# A minibinder against a DUF493 family protein from Victivallis

A tryptophan on a β-strand marks this site on the target, a DUF493 family protein from Victivallis. Other hydrophobic side chains lie nearby, bordered by charged residues and loops. The binder is a helical miniprotein of 67 residues.

Target sequence: MAKQIDPQKQELRFPVDWEFRVIVETAKAEAARPALAAVLEKYEQPPLLHNGLNSSSGRYQTFKAPATLISREMMEALAADLAAVEGVKFVL

Starting binder: HFEELLKKLSDDTKDAVKFAFQELPEMEREIARRSLNSRNPEQIEPQRDLINYFKRRLIKKIKEELQ

Predicted structure:
Amino acid sequence: MAKQIDPQKQELRFPVDWEFRVIVETAKAEAARPALAAVLEKYEQPPLLHNGLNSSSGRYQTFKAPATLISREMMEALAADLAAVEGVKFVL
Amino acid sequence: HFEELLKKLSDDTKDAVKFAFQELPEMEREIARRSLNSRNPEQIEPQRDLINYFKRRLIKKIKEELQ
């Protein structure tokens, strides 16, 4: 079966430097930080998370995590593992 | 429209979504600043594509949660 191009699966170019924005519930952020760092280390990225913005209500905050993405498969796997950490609401 | 989608969300979910969408314009501004400074020009278009990719992912995830 020939694979059709899905517009939502547009081709992405690699390698690309990317800074993930991991939006977490503030109440769970300190427990999430080491778990997120472990995910980054699994993919041989710096296990370094930087504080980003806080939501106006204070219920959410962003951790920033730089990575060098070498393939779509790596990007999707890393993003999924980050999103799986308890307290993570969105990964961008 | 985005504002209509927001009206369907609980106050807590609306807060999280608005916060997530604030990150996208900041990412675009960061790329624009790098483009003006001519630093890592080979990264600009791939990074713009990733912004669009993650924006689509975010919208899809929000729609799935609303069901």

All structures and outcomes here are computed, and none has been tested by experiment. Each design is built on the baseline, the best binder so far, and compared with it.

## Helix 2 along the target's sheet

The first design is D12→L/D15→E/A16→V. Binder D12 pairs with target R59 and hydrogen-bonds to Y60, binder D15 touches target S57 and Y60, and binder A16 rests against target Y60 and K89. If these edits are introduced, binding is predicted to improve, and they enter the baseline. The longer E15 takes over the salt bridge to target R59 and also reaches S55. Binder L12 leans on that arginine, and binder V16 extends to target F90. Better reach and more nonpolar contact probably share the credit.

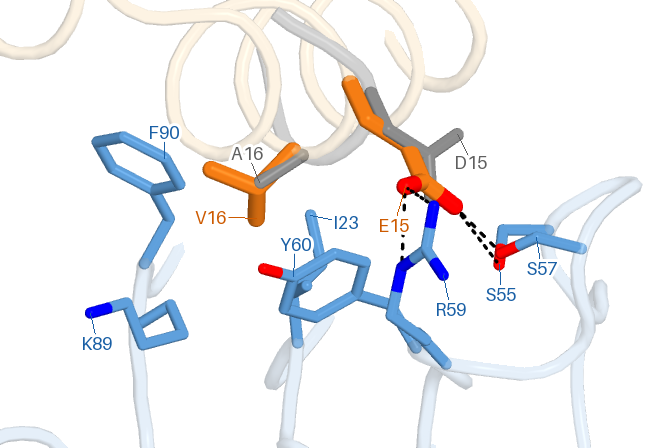
D15→E and A16→V near target S55, R59, Y60 and F90, with old side chains gray, new ones orange and target residues blue. In every panel, a dashed line is a polar contact in that particular model; only those that persist from model to model count as bonds in the text.

Next comes V17→L/F19→S. Binder V17 touches target F90, while binder F19 nestles among target I23, L53, N54, S55, Y60 and Q61. I'd call this pair a heavy loser for predicted binding. L17 finds no lasting partner, and S19 only grazes target I23 and S55. Serine is probably too small to fill the space the ring leaves.

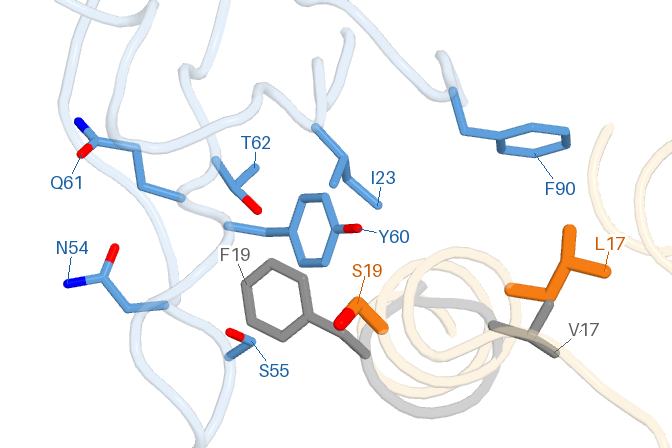
F19→S and V17→L with target I23, S55, Y60 and F90.

F19→W/Q47→I changes the same ring along with binder Q47, which hydrogen-bonds to the backbone of target D17. As modeled, the pair appears to impair binding severely. W19 shifts toward target R21, F90 and L92, leaving L53 through S55 and Y60. I47 touches target W18 but cannot make the hydrogen bond. Either the displaced ring or the lost bond could be responsible.

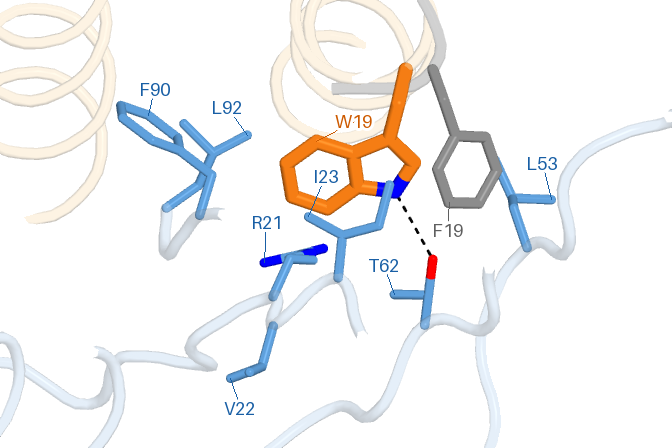
F19→W with target R21, I23, L53, F90 and L92.

## Helix 3 and the strand around target W18

In P46→R/L58→F, the binder's proline lies against target R13 and V16, and its leucine against target F90 and L92. Carrying these edits, the binder is predicted to bind better than the baseline, so both are kept. R46 hydrogen-bonds to the backbone of target F14 and P15, despite the like charge of R13 nearby. F58 offers a broader surface to the leucine's former partners. Removing a proline may also steady the helix, though the contributions cannot be separated.

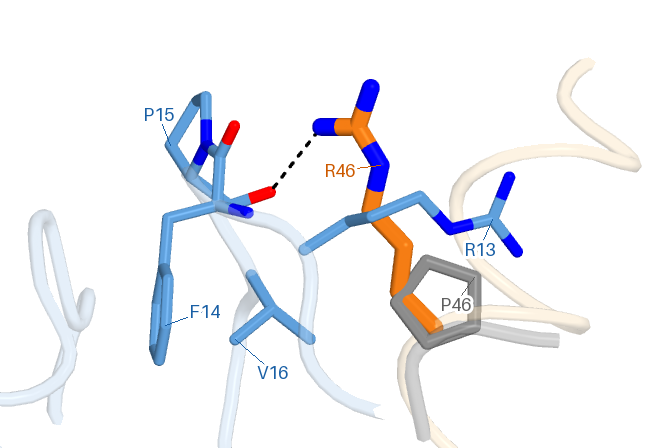
P46→R beside target R13, F14, P15 and V16.

M27→F/E42→D/Q47→H follows. Binder M27 touches target W18, R21 and L92, binder E42 brushes target R13, and Q47 has its backbone bond. Where these edits are made, predicted affinity drops sharply. F27 makes no stable contact, D42 stays marginal, and H47 meets target V16 and W18 without bonding to D17. A rigid ring may be unable to follow the flexible methionine's path.

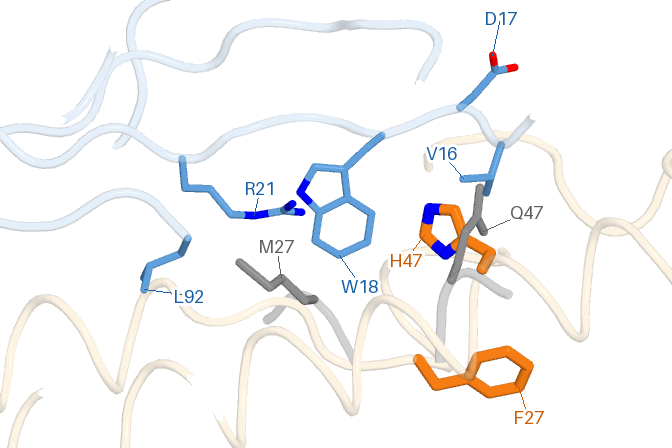
Q47→H and M27→F with target D17, W18, R21 and L92.

The next design is H1→S/L50→V/I62→V. Binder H1 is off the interface, L50 touches target L12, V16 and W18, and binder I62 skims target F90. The computation predicts essentially unchanged binding, and the baseline stands. V50 loses target L12 but keeps V16 and W18, while V62 sits against F90. The remaining hydrophobic contact seems sufficient.

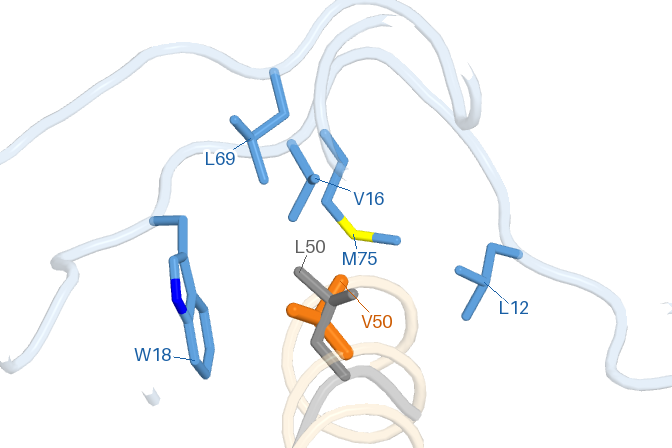
L50→V with target L12, V16 and W18.

E30→N/Q47→F replaces the bonding glutamine and a binder glutamate that pairs with target R21 and K64, close to E19. With these edits, binding is expected to weaken. N30 hardly reaches target R21, although binder E26 picks up a salt bridge there. F47 touches target W18, which apparently does not repay the polar contacts surrendered.

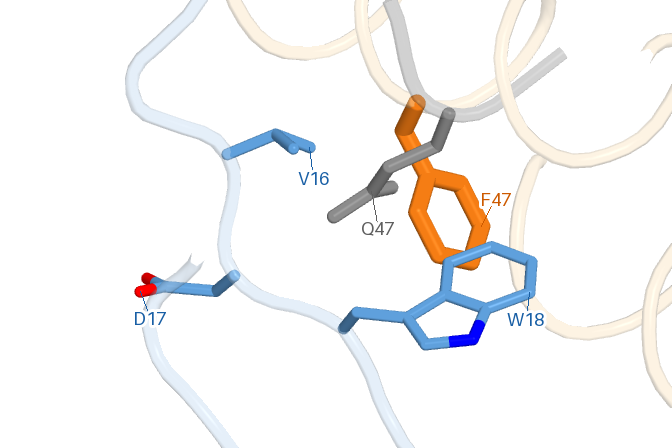
Q47→F with target V16, D17 and W18.

## The surface around target R21 and I23

E23→N/E30→R/F58→R alters both acids paired with target R21. Binder E23 also touches target L92 and hydrogen-bonds to T62, and binder F58 covers target F90 and L92. On predicted binding, I'd call this a loser by a wide margin. N23 keeps the T62 bond but loses the salt bridge. R30 pairs with target E19 while facing the positive R21 and K64. R58 bonds to the backbone of target V91 but brings charge onto a nonpolar patch. All three changes plausibly cost something.

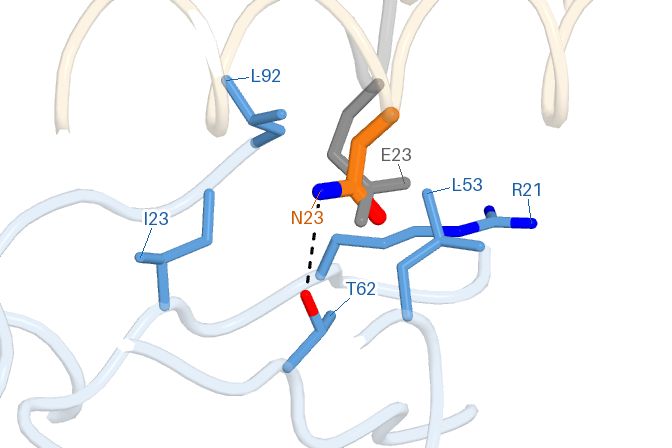
E23→N with target R21, T62 and L92.

In F19→Y/Q22→F/I62→T, the binder starts with F19 in its usual seat, Q22 against target L53 and I62 just reaching target F90. The modeled edits appear to impair binding greatly. Y19 gains hydrogen bonds to target T62 and the L53 backbone, but neither F22 nor T62 of the binder holds a contact. The new bonds may not offset the cost of burying a hydroxyl and losing the neighboring contacts.

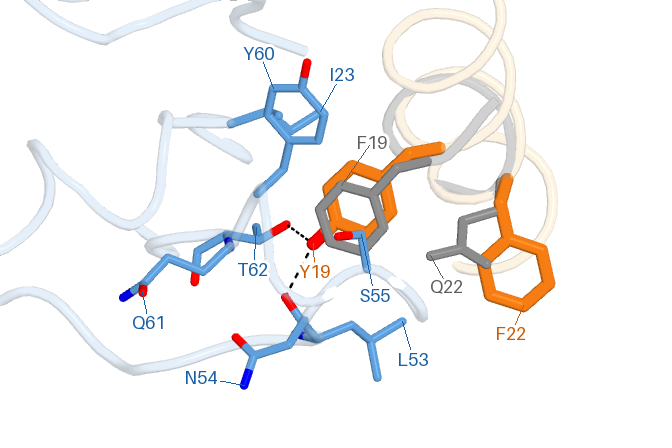
F19→Y and Q22→F with target I23, L53, Y60 and T62.

F19→L/Q43→M pairs another change to that ring with one at binder Q43, which touches target V16 and D17 and bonds to the D17 backbone. This binder is predicted to bind worse than the baseline. L19 retains all the ring's partners, and M43 keeps its neighbors without the bond. Binder V16 and V17 lose target F90, so the smaller leucine may seat the helix differently.

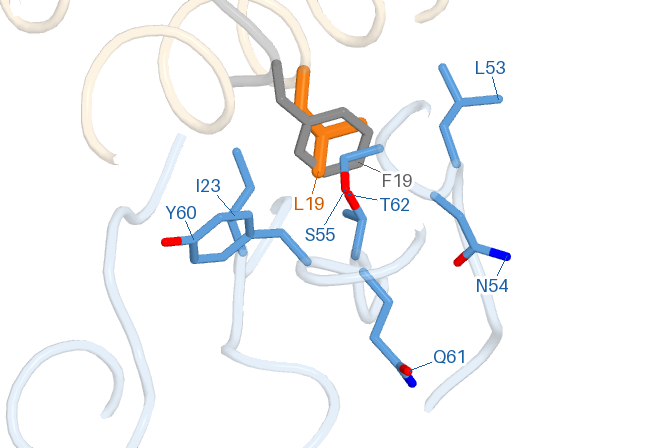
F19→L with target I23, L53, S55 and Y60.

## The hydrophobic face and its rim

Next is M27→Y/D49→N/F54→H. Binder M27 lies by target W18, R21 and L92, binder D49 pairs with target R13, and binder F54 contacts target W18, F20, M75 and L92. Here predicted affinity falls steeply. Y27 gains a bond to the target E19 backbone, but N49 loses the salt bridge and H54 loses target F20 and M75. A polar ring probably suits this greasy hollow poorly.

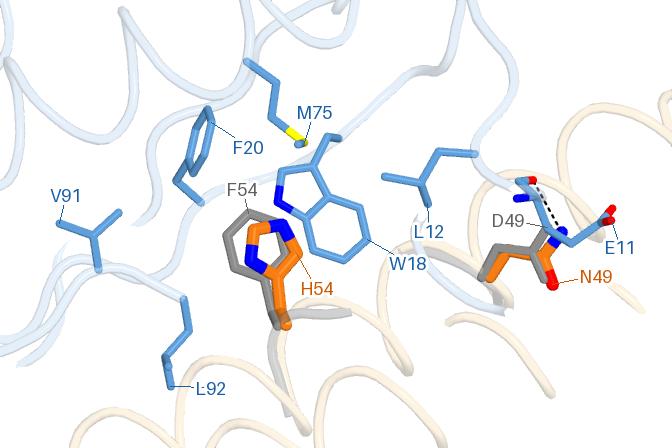
F54→H and D49→N with target L12, W18, F20, M75 and L92.

K7→A/L50→V/E65→M changes two binder residues without steady contacts, plus the leucine against target L12, V16 and W18. Binding is predicted to stay level, and the edits are not kept. V50 again gives up target L12, A7 remains uninvolved, and M65 reaches target F90. Extra contact at this rim seems to add little.

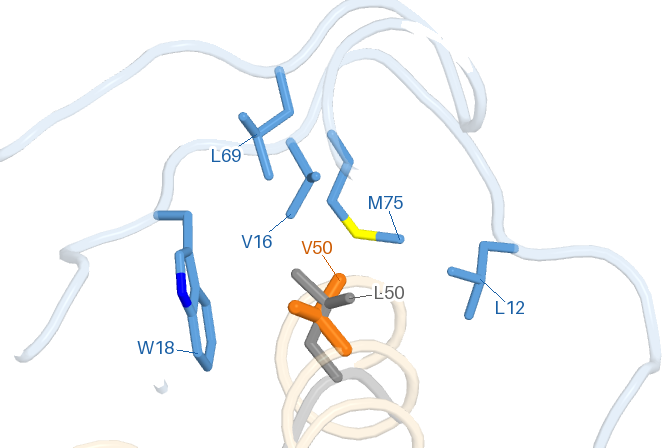
L50→V beside target L12, V16, W18 and M75.

In A20→Q/F58→Y, binder A20 touches target I23 and F90, and binder F58 touches target F90 and L92. If both edits go in, modeled binding weakens greatly. Q20 trades target F90 for L92, while Y58 loses L92. Larger, more polar side chains likely crowd a patch where the two helices fit closely.

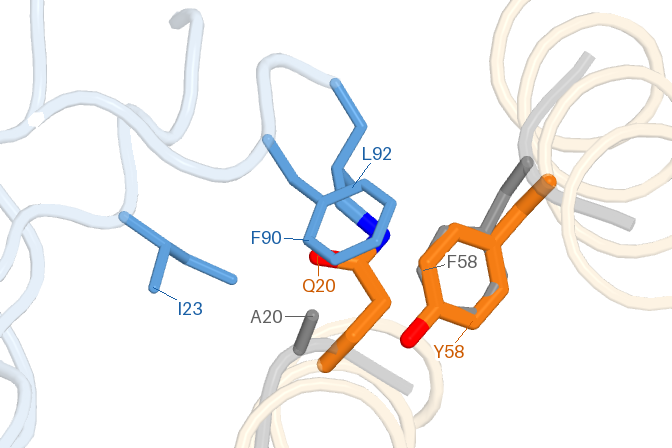
A20→Q and F58→Y with target I23, F90 and L92.

E45→K/Q47→P changes a binder glutamate paired with target R13 and the glutamine bonded to target D17. I'd call it a major loser for computed binding. K45 makes no lasting contact, and P47 touches target V16 without the hydrogen bond. Proline may distort the helix too.

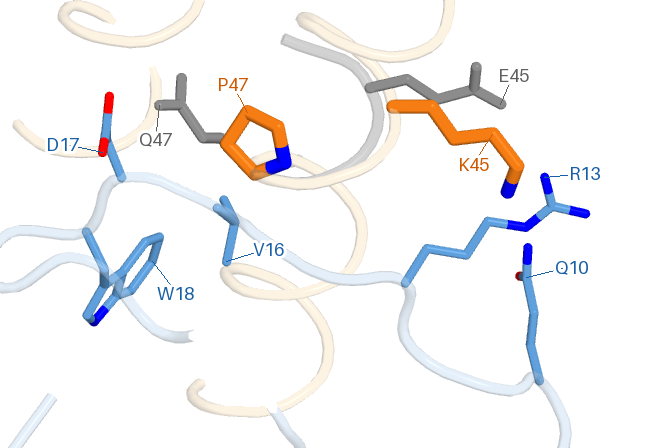
Q47→P and E45→K with target R13, V16 and D17.

## The edges of both helices

L12→M/F19→L/Q22→L edits the binder residues that meet target R59, the I23–Y60 hollow and L53, respectively. In the model, it appears to impair binding strongly. L19 again keeps the ring's partners, but M12 only skims target Y60 and L22 only skims L53. Binder V17 and A20 lose target F90, suggesting that helix 2 sits less snugly.

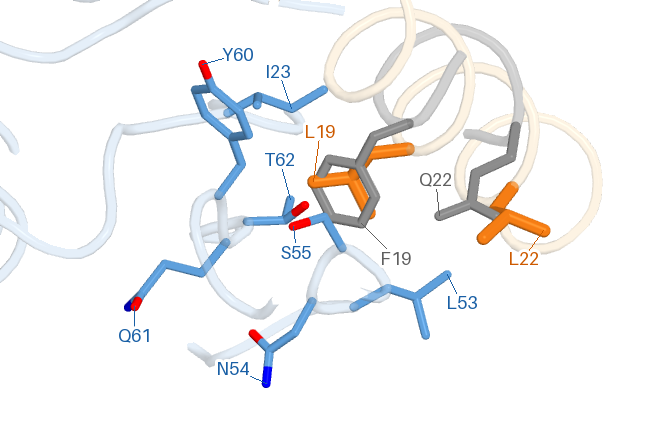
F19→L and Q22→L with target I23, L53 and Y60.

In V17→T/L24→I/Q43→M, binder V17 touches target F90, L24 has no steady partner, and Q43 lies along target V16 and D17 with a backbone bond. Carrying these edits, the binder is predicted to outperform the baseline, and all three are adopted. T17 makes only slight contact, I24 none, and M43 keeps its neighbors without the bond. Binder L50 gains target M75, but the contacts do not clearly explain the improvement. Since M43 is tolerated here, F19→L looks the likelier culprit in their earlier pairing.

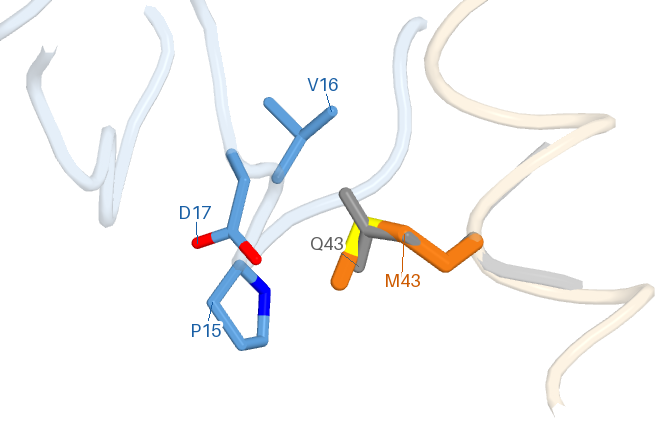
Q43→M beside target P15, V16 and D17.

E28→R/L50→V/I62→V follows. Binder E28 is off the interface, L50 touches target L12, V16, W18 and M75, and binder I62 meets target F90. Where these edits are made, predicted affinity is preserved, and the baseline stays. R28 finds no partner and V62 keeps its contact. V50 loses target L12 and M75, perhaps offset by binder Y53 reaching target R72 and E76 and binder F54 reaching A79.

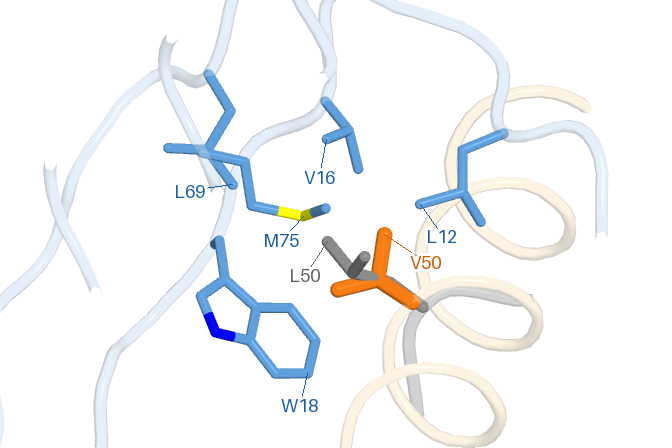
L50→V among target L12, V16, W18 and M75.

In E45→L/N52→K, binder E45 now only grazes target R13, and binder N52 has no steady contact. The pair is predicted to leave binding about the same and is not kept. L45 makes no contact, and K52 just brushes target Q10. Both positions seem peripheral.

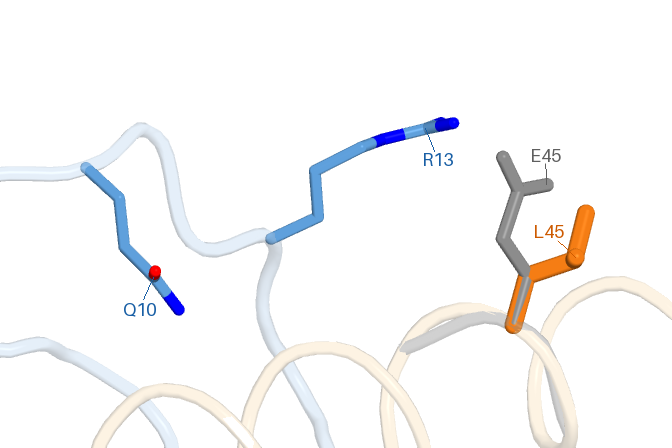
E45→L near target Q10 and R13.

## What the target asks of a binder

The best design combines D12→L/D15→E/A16→V, P46→R/L58→F and V17→T/L24→I/Q43→M. Its interface is modeled with confidence, and its predicted binding is far better than the starting binder's.

Final binder: HFEELLKKLSDLTKEVTKFAFQEIPEMEREIARRSLNSRNPEMIERQRDLINYFKRRFIKKIKEELQ

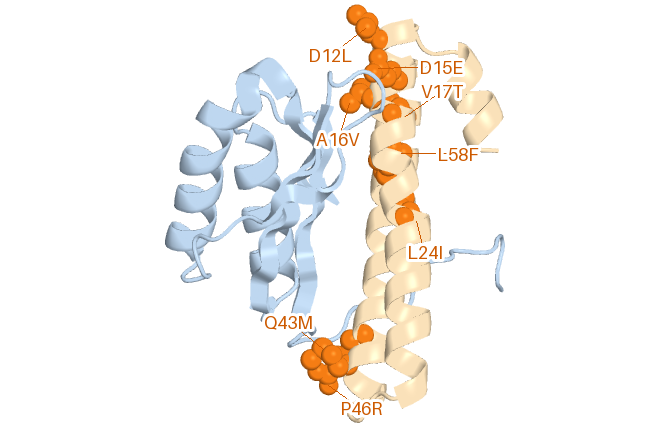
The final complex, with the target pale blue, the binder pale orange and side chains that differ from the start as orange spheres.

Because edits come in groups, preferences at single positions are inferences. The predictions favor three binder phenylalanines: F19 between target I23, L53 and Y60, F54 against target W18, F20 and M75, and F58 over target F90 and L92. Around them they favor a small residue at binder position 20, a flexible methionine at 27, and aliphatic side chains at 16, 50 and 62, where valine suffices.

Among polar contacts, the predictions favor binder E15 facing target R59, and binder E23 and E30 facing target R21. They also favor binder R46 and Q47 bonding to the target backbone at P15 and D17.

The changes to avoid are those seen only in designs with weaker predicted binding: replacing binder F19 or Q47, even with residues that add contacts, putting a ring at 27, making 20, 54 or 58 more polar, and removing the acids opposite target R21.